Design review: an 80-residue minibinder against an Asgard winged helix-turn-helix domain

The target is the ArnR1-like winged helix-turn-helix domain-containing protein from the Asgard group.

Target sequence: MDYSETFLEMLQFLQLTYKKFPKFMIEIMAENYGIPLKEVKPLMHKFRKEGILIILRDEGYTFTLNKDSLNEFIF

Starting design, the first template: MSPKLQIILPLINYLLRRAAKNDDGKENAAISIVVSTARELISSGDEKDYDIAMSILMKLLYDILGPDEKEYAEELEEDQ

Backbone model:
């Protein structure tokens, strides 16, 4: 089962509601979206390598989405 | 349903499941207080109360889970 689309929809929802979010929020929300916890780390790796997911070290190791990269990907 | 509630409710549910599995009395007491307060706040329907509920939930979750956040972020960065 490929959860990439569902995980991205969840991340977009988080971004629209909060600008940045920690790992535990991603994991808790992923389970709420029906994504197995074991899939979360590989998906975060994937989207980070694609430049869509960004790590914010100076803000307690929080994450955010790069909307510019996402727009280029969709188009 | 408010987008904020769509996040707040899963956070509350996680904390309640954690308390059910955990025998740390101090942590479970903190969970009970924060969850009870957050539930009262969100019952009002006021967005400002939702913000307060989120703030207290996040503070507690950072206290409980924050130590793991650094190690995880470092593991993600090792592939760069």
């Amino acid at each position: 089962m490929d959860y990439s689309e569902t995980f991205l929809e969840m991340l977009q929802f988080l971004q629209l509601t909060y600008k940045k979010f920690p790992k535990f929020m991603i994991e808790i929300m992923a389970e709420n979206y029906g994504i197995p916890l074991k899939e979360v780390k590989p998906l975060m790796h994937k989207f980070r390598k694609e430049g869509i997911l960004i790590i914010l070290r100076d803000e307690g190791y929080t994450f955010t989405l790069n909307k510019d990269s996402l727009n280029e990907f969709i188009f | 349903m408010s987008p904020k509630l769509q996040i707040i409710l899963p956070l509350i549910n996680y904390l309640l499941r954690r308390a059910a599995k955990n025998d740390d009395g101090k942590e479970n007491a903190a969970i009970s207080i924060v969850v009870s307060t957050a539930r009262e706040l969100i019952s009002s329907g006021d967005e400002k109360d939702y913000d307060i509920a989120m703030s207290i939930l996040m503070k507690l979750l950072y206290d409980i889970l924050g130590p793991d956040e650094k190690e995880y972020a470092e593991e993600l960065e090792e592939d760069q």

Every structure here is a computer model, and every binding outcome is a model's estimate of the interface, not a laboratory measurement.

1. The first mutant carries D79L, in the binder's C-terminal loop. Predicted status of D79L: affinity retained from the template, which stays as it is. In the template, the D79 side chain hydrogen-bonds to the target's H45 and rests against it. L79 still touches H45, and its backbone now makes a hydrogen bond there. The carboxylate is gone but the contact survives, which may be why little changes.

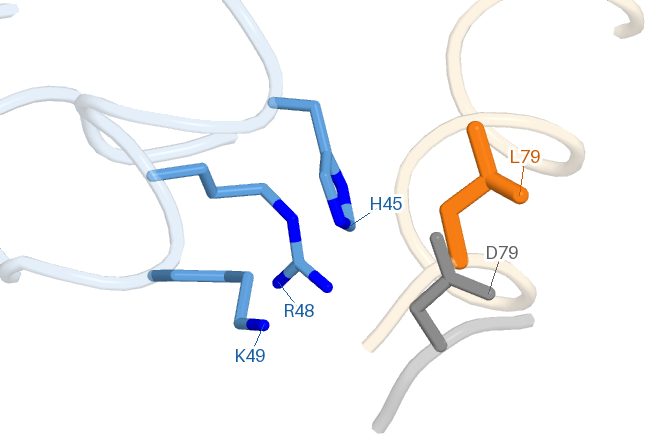
The D79L edit beside target residues H45, R48 and K49, with the old side chain in gray, the new one in orange and the target in blue. Dashes in these pictures mark polar contacts in a single prediction; the text counts only contacts that most of the models share.

2. This mutant pairs P10A in helix 1 with M58I in helix 3. The likely effect of the pair is that binding gets neither stronger nor weaker, so the template stands. P10 touches the target's M29 and N32; A10 keeps only N32. M58 reaches P22, F24 and M25, whereas I58 meets Y18 and M25. The binder's I7 also loses Y18 and M25, while its L61 gains I28. These gains and losses may roughly cancel.

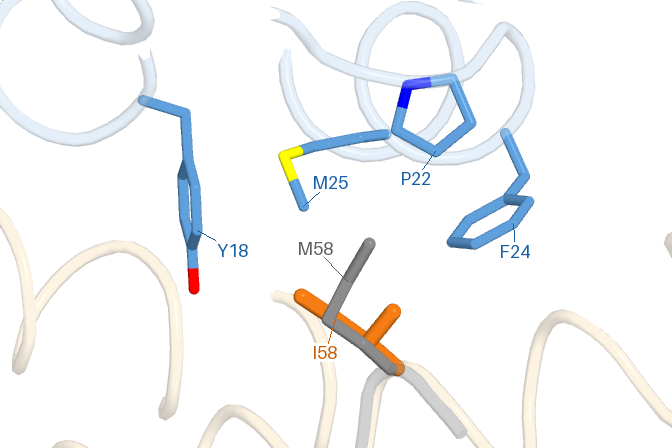
The M58I edit, with target residues Y18, P22, F24 and M25.

3. Two edits near the C-terminus come together here: L76F at the end of helix 3 and Q80N in the final loop. With both made, binding to the target is predicted to be better, and this mutant becomes the template. L76 already sits among the target's M44, H45, I55 and F63, with its backbone hydrogen-bonded to R48. F76 keeps all of that and adds contact with the R48 side chain. Residue 80 grazes R48 before and after, and the binder's E69 gains a salt bridge to K23. A larger, aromatic side chain plausibly fills this greasy site better, though the two edits are not separated.

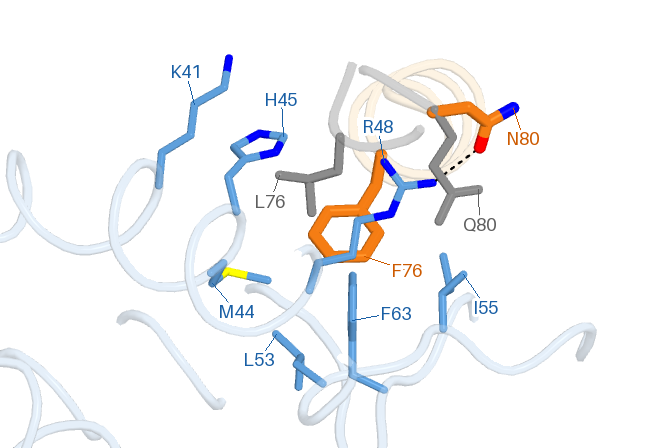
The L76F and Q80N edits, with target residues K41, M44, H45, R48, L53, I55 and F63.

4. The next mutant has the single edit Y62F, in the middle of helix 3. Scoring against the target places it below the template, a predicted loss, and Y62 is kept. The Y62 side chain lies against P22, F24 and G60 and hydrogen-bonds to the backbone of G60. F62 keeps P22 and F24 but loses both G60 contacts. The edit removes only a hydroxyl, so the missing hydrogen bond is the likely reason.

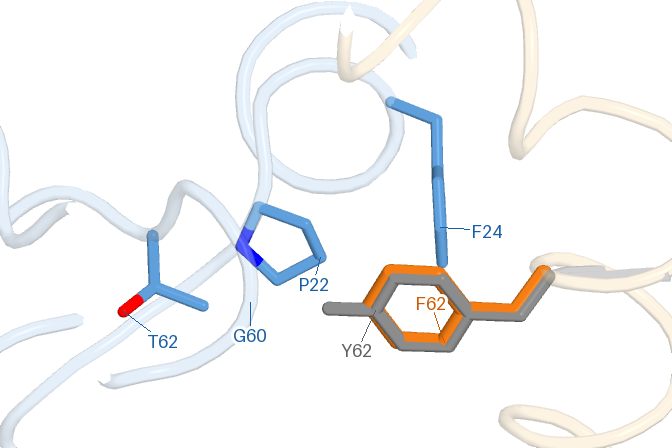
The Y62F edit, with target residues P22, F24, G60 and T62.

5. P10F in helix 1 is combined with Y62H in helix 3. Predicted status of the pair: affinity strongly diminished versus the template, which is unchanged. F10 touches the same M29 and N32 as P10. H62 keeps F24 but loses P22 and the G60 hydrogen bond. Elsewhere, the salt bridge from the binder's E69 to K23 disappears. Losing the tyrosine's contacts probably contributes, but how much of the drop belongs to F10 cannot be told.

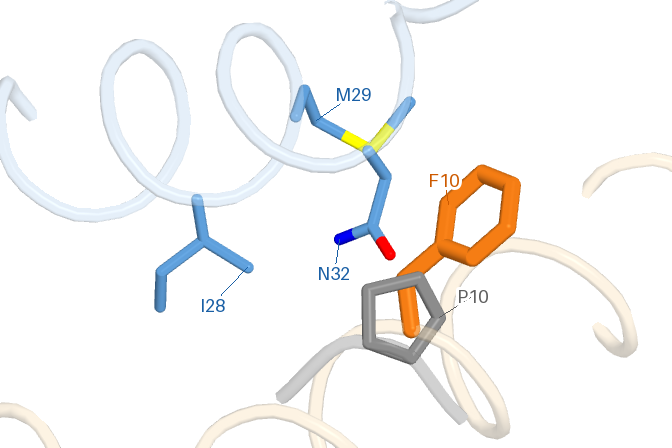
The P10F edit, with target residues I28, M29 and N32.

6. This mutant joins K4W, near the start of helix 1, with P10L one turn or so further along. The likely effect is that binding gets much weaker, and the template is kept. W4 settles against T17 and Y18, which K4 only grazes, and L10 meets the same M29 and N32 as P10. Meanwhile the binder's I7 loses L14 and M29, and Y62 loses its hydrogen bond to G60. Two bulkier side chains may disturb how helix 1 sits, but the contacts do not account for so large a drop, nor say which edit matters more.

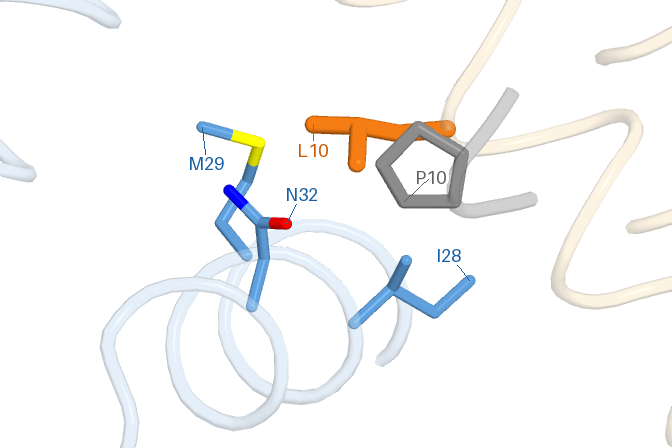
The P10L edit, with target residues I28, M29 and N32.

7. P10A returns, now beside L11Q, also in helix 1. If both are made, binding is predicted to be comparable, and the template does not change. A10 again gives up M29 and keeps N32. L11 rests on I28; Q11 turns up against M25 instead. The binder's Q6 gains a hydrogen bond to N32, while I7 loses L14 and M25. Swapping a greasy residue for a polar one appears tolerable here, perhaps because L11 has only one contact to lose.

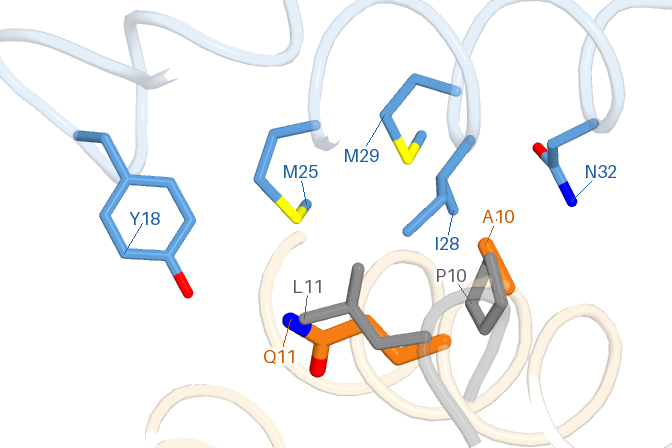
The P10A and L11Q edits, with target residues Y18, M25, I28, M29 and N32.

8. Here the one edit is Q6K, in helix 1. Scoring against the target places it level with the template, by prediction, so Q6 stays. Both side chains lie against the target's F13, and the binder's M54 gains a contact with M25. Lysine adds a positive charge but forms no salt bridge in the model, which fits the flat result.

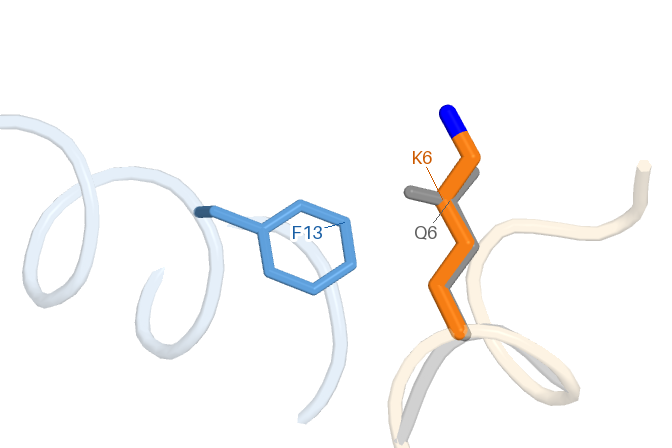
The Q6K edit, with target residue F13.

9. M54I is paired with Y62F, both in helix 3. Predicted status of the pair: affinity diminished versus the template, which carries on unchanged. I54 keeps M54's contact with Y18. F62 once more keeps P22 and F24 and loses G60, hydrogen bond included. Since Y62F is also predicted to weaken binding by itself, the lost hydroxyl is a sufficient explanation, and the effect of I54 remains unclear.

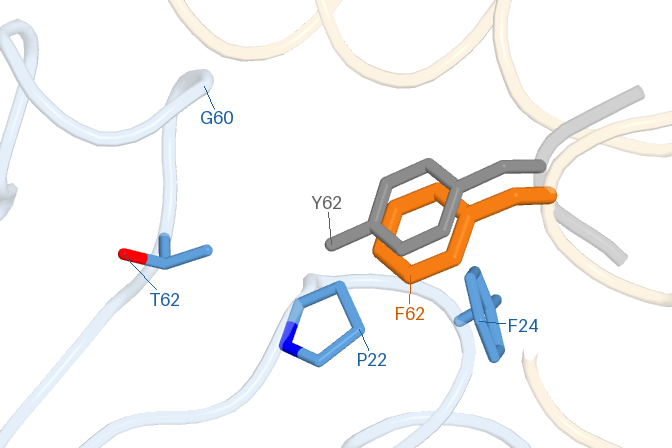
The Y62F edit, with target residues P22, F24, G60 and T62.

10. This mutant carries E69Y, in helix 3. The likely effect of the edit is that binding gets weaker, and E69 is retained. The E69 side chain hydrogen-bonds to the backbone of K23 and F24, touches both residues and forms a salt bridge with K23. Y69 leaves them all and lies against G60 and Y61, while the binder's Y62 loses its own G60 contacts. Tyrosine has no negative charge to offer K23, a plausible cause of the loss.

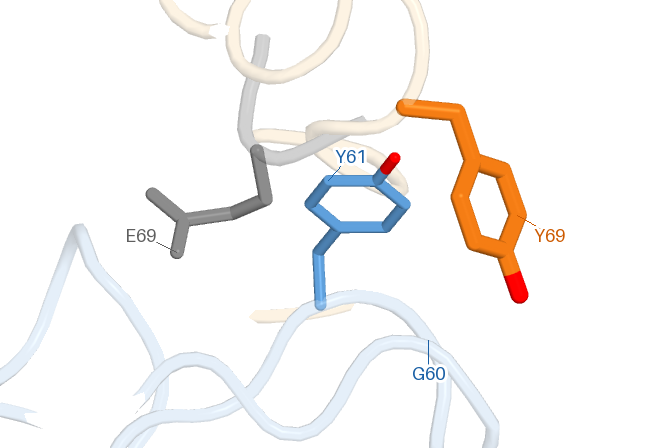
The E69Y edit, with the old binder laid onto the new pose and target residues G60 and Y61.

11. L65F and A73I, both in helix 3, are made together. If they are, binding to the target is likely to be poorer, and the template remains. F65 keeps L65's contact with F24. I73 adds I55 and F63 to A73's contact with Y61. Against those gains, Y62 loses its G60 contacts and E69 its salt bridge to K23. The added bulk may shift the helix at the expense of these polar contacts, but neither edit can be singled out.

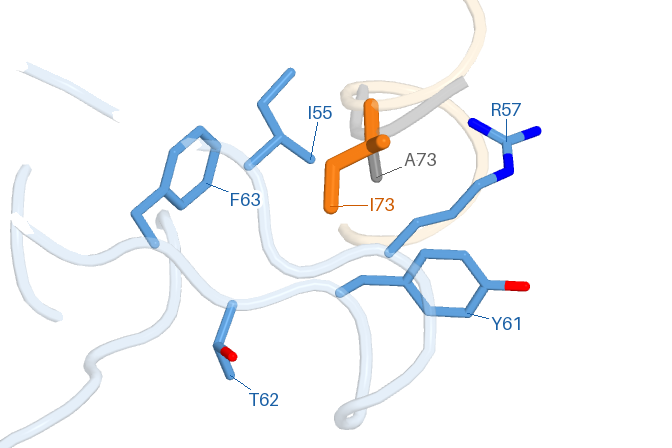
The A73I edit, with target residues I55, R57, Y61, T62 and F63.

12. The single edit here is Y72F, in helix 3. Scoring against the target places it above the template, a predicted gain, so F72 is carried forward alongside F76 and N80. Y72 and F72 touch the same K23, K41, M44 and F63. The binder's E75 loses its salt bridge to K41, and the N80 backbone gains a hydrogen bond to K49. The tyrosine hydroxyl makes no hydrogen bond to the target, so removing it probably costs nothing and suits the greasy neighbors M44 and F63.

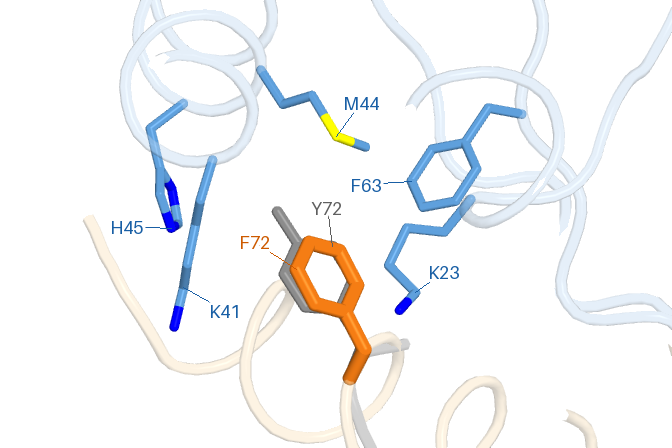
The Y72F edit, with target residues K23, K41, M44, H45 and F63.

13. Y14H in helix 1 is joined by E77A near the end of helix 3. Predicted status of the pair: affinity diminished versus the new template, which is kept. H14 retains Y14's contact with I28. E77 touches I55, forms a salt bridge with R57 and hydrogen-bonds to R48 through its backbone; A77 only brushes R48 and R57. The lost charge pairing with R57 is the likelier cause, though H14 is not cleared.

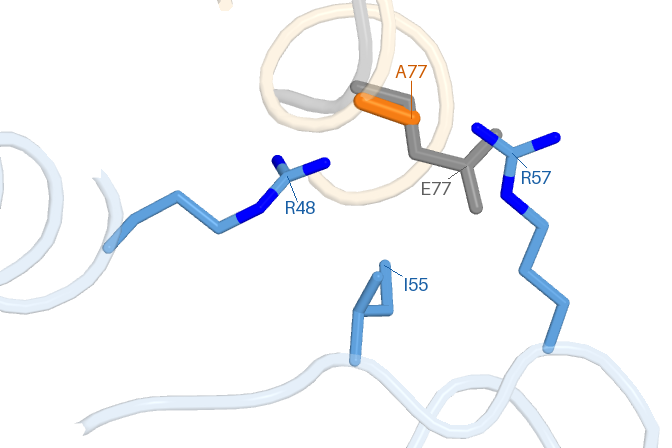
The E77A edit, with target residues R48, I55 and R57.

14. The next mutant carries M58W, in helix 3. The likely effect of the edit is that binding gets weaker, so M58 stays. W58 keeps P22, F24 and M25 and adds Y18 and F21, yet the prediction falls. The N80 backbone also loses its hydrogen bond to K49. Tryptophan may simply be too large for this site; the contacts alone do not explain the result.

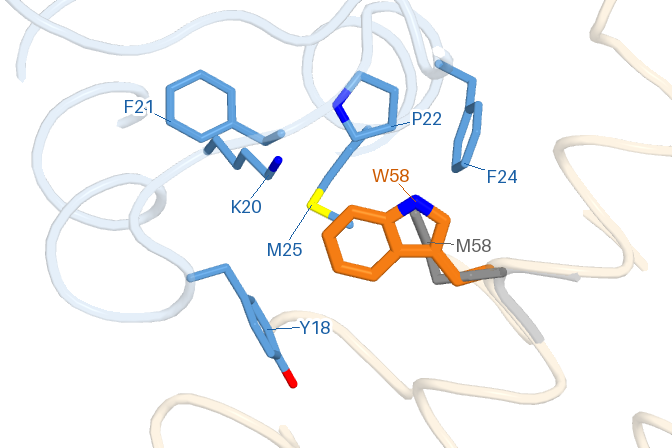
The M58W edit, with target residues Y18, K20, F21, P22, F24 and M25.

15. M54G in helix 3 is combined with D79N in the C-terminal loop. If both are made, binding is predicted to be comparable, and the template holds. G54 has almost no contact left with Y18. N79 only grazes H45 and loses the backbone hydrogen bond to R48 that D79 makes in this template. Both positions lie where little binding seems to be at stake.

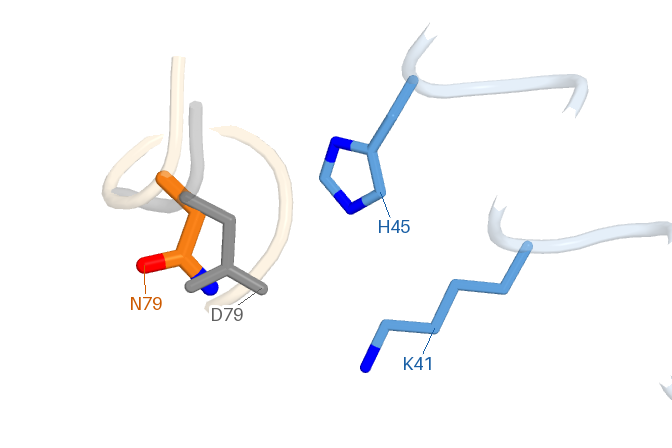
The D79N edit, with target residues K41 and H45.

16. T37E is the only edit here, and it lies in helix 2. Scoring against the target places it level with the template, by prediction, and T37 is kept. Neither side chain has a steady contact with the target, so a new negative charge has little to act on.

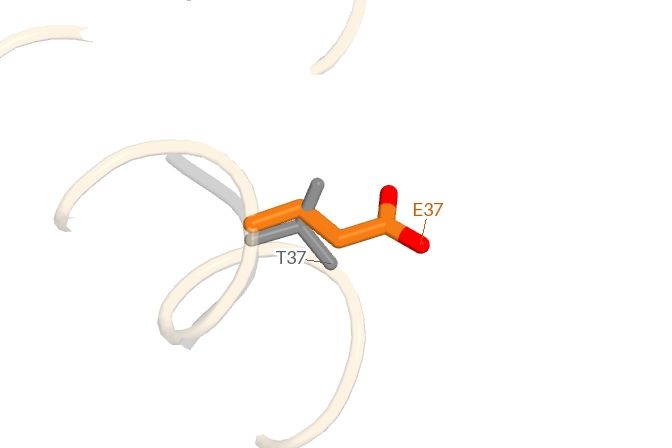
The T37E edit in helix 2, with no target residue close enough to be drawn.

The overall best is therefore the template from mutant 12, which differs from the starting design by L76F, Q80N and Y72F and is predicted to bind better than it.

Final design: MSPKLQIILPLINYLLRRAAKNDDGKENAAISIVVSTARELISSGDEKDYDIAMSILMKLLYDILGPDEKEFAEEFEEDN

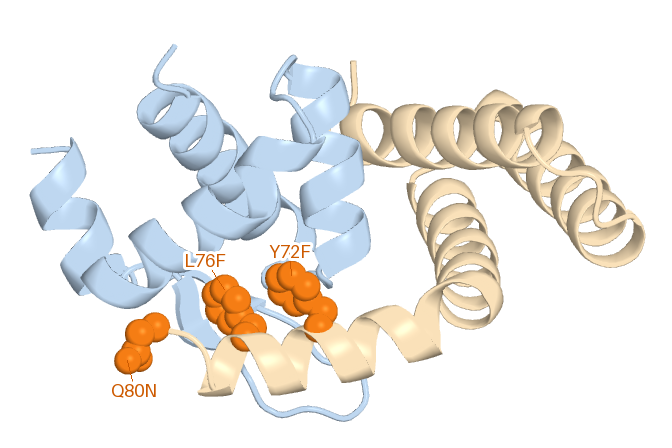
The whole final complex, with the target in pale blue, the binder in pale orange and the side chains that differ from the start as orange spheres.

What this target wants from a binder, as far as the predictions go, is a helix that places greasy and polar side chains precisely. They favor phenylalanine at 72, beside the target's M44 and F63, and at 76, among M44, H45, I55 and F63, although the second was tested only together with Q80N. They favor tyrosine at 62, whose hydroxyl reaches the G60 backbone; both mutants with phenylalanine there and the one with histidine come out weaker. They favor glutamate at 69, facing K23, and probably at 77, facing R57.

Size needs care. Tryptophan at 58 is disfavored even though it adds contacts, while isoleucine there looks tolerable alongside P10A. At 10, alanine is tolerated in two pairs, whereas phenylalanine and leucine appear only in pairs that fall sharply, so bulk there is a suspect rather than a proven fault. Positions 6, 11, 37, 54 and 79 look more forgiving in the edits tried. I7, which touches more target residues than any other residue of helix 1, was never varied; keeping it greasy is the cautious choice.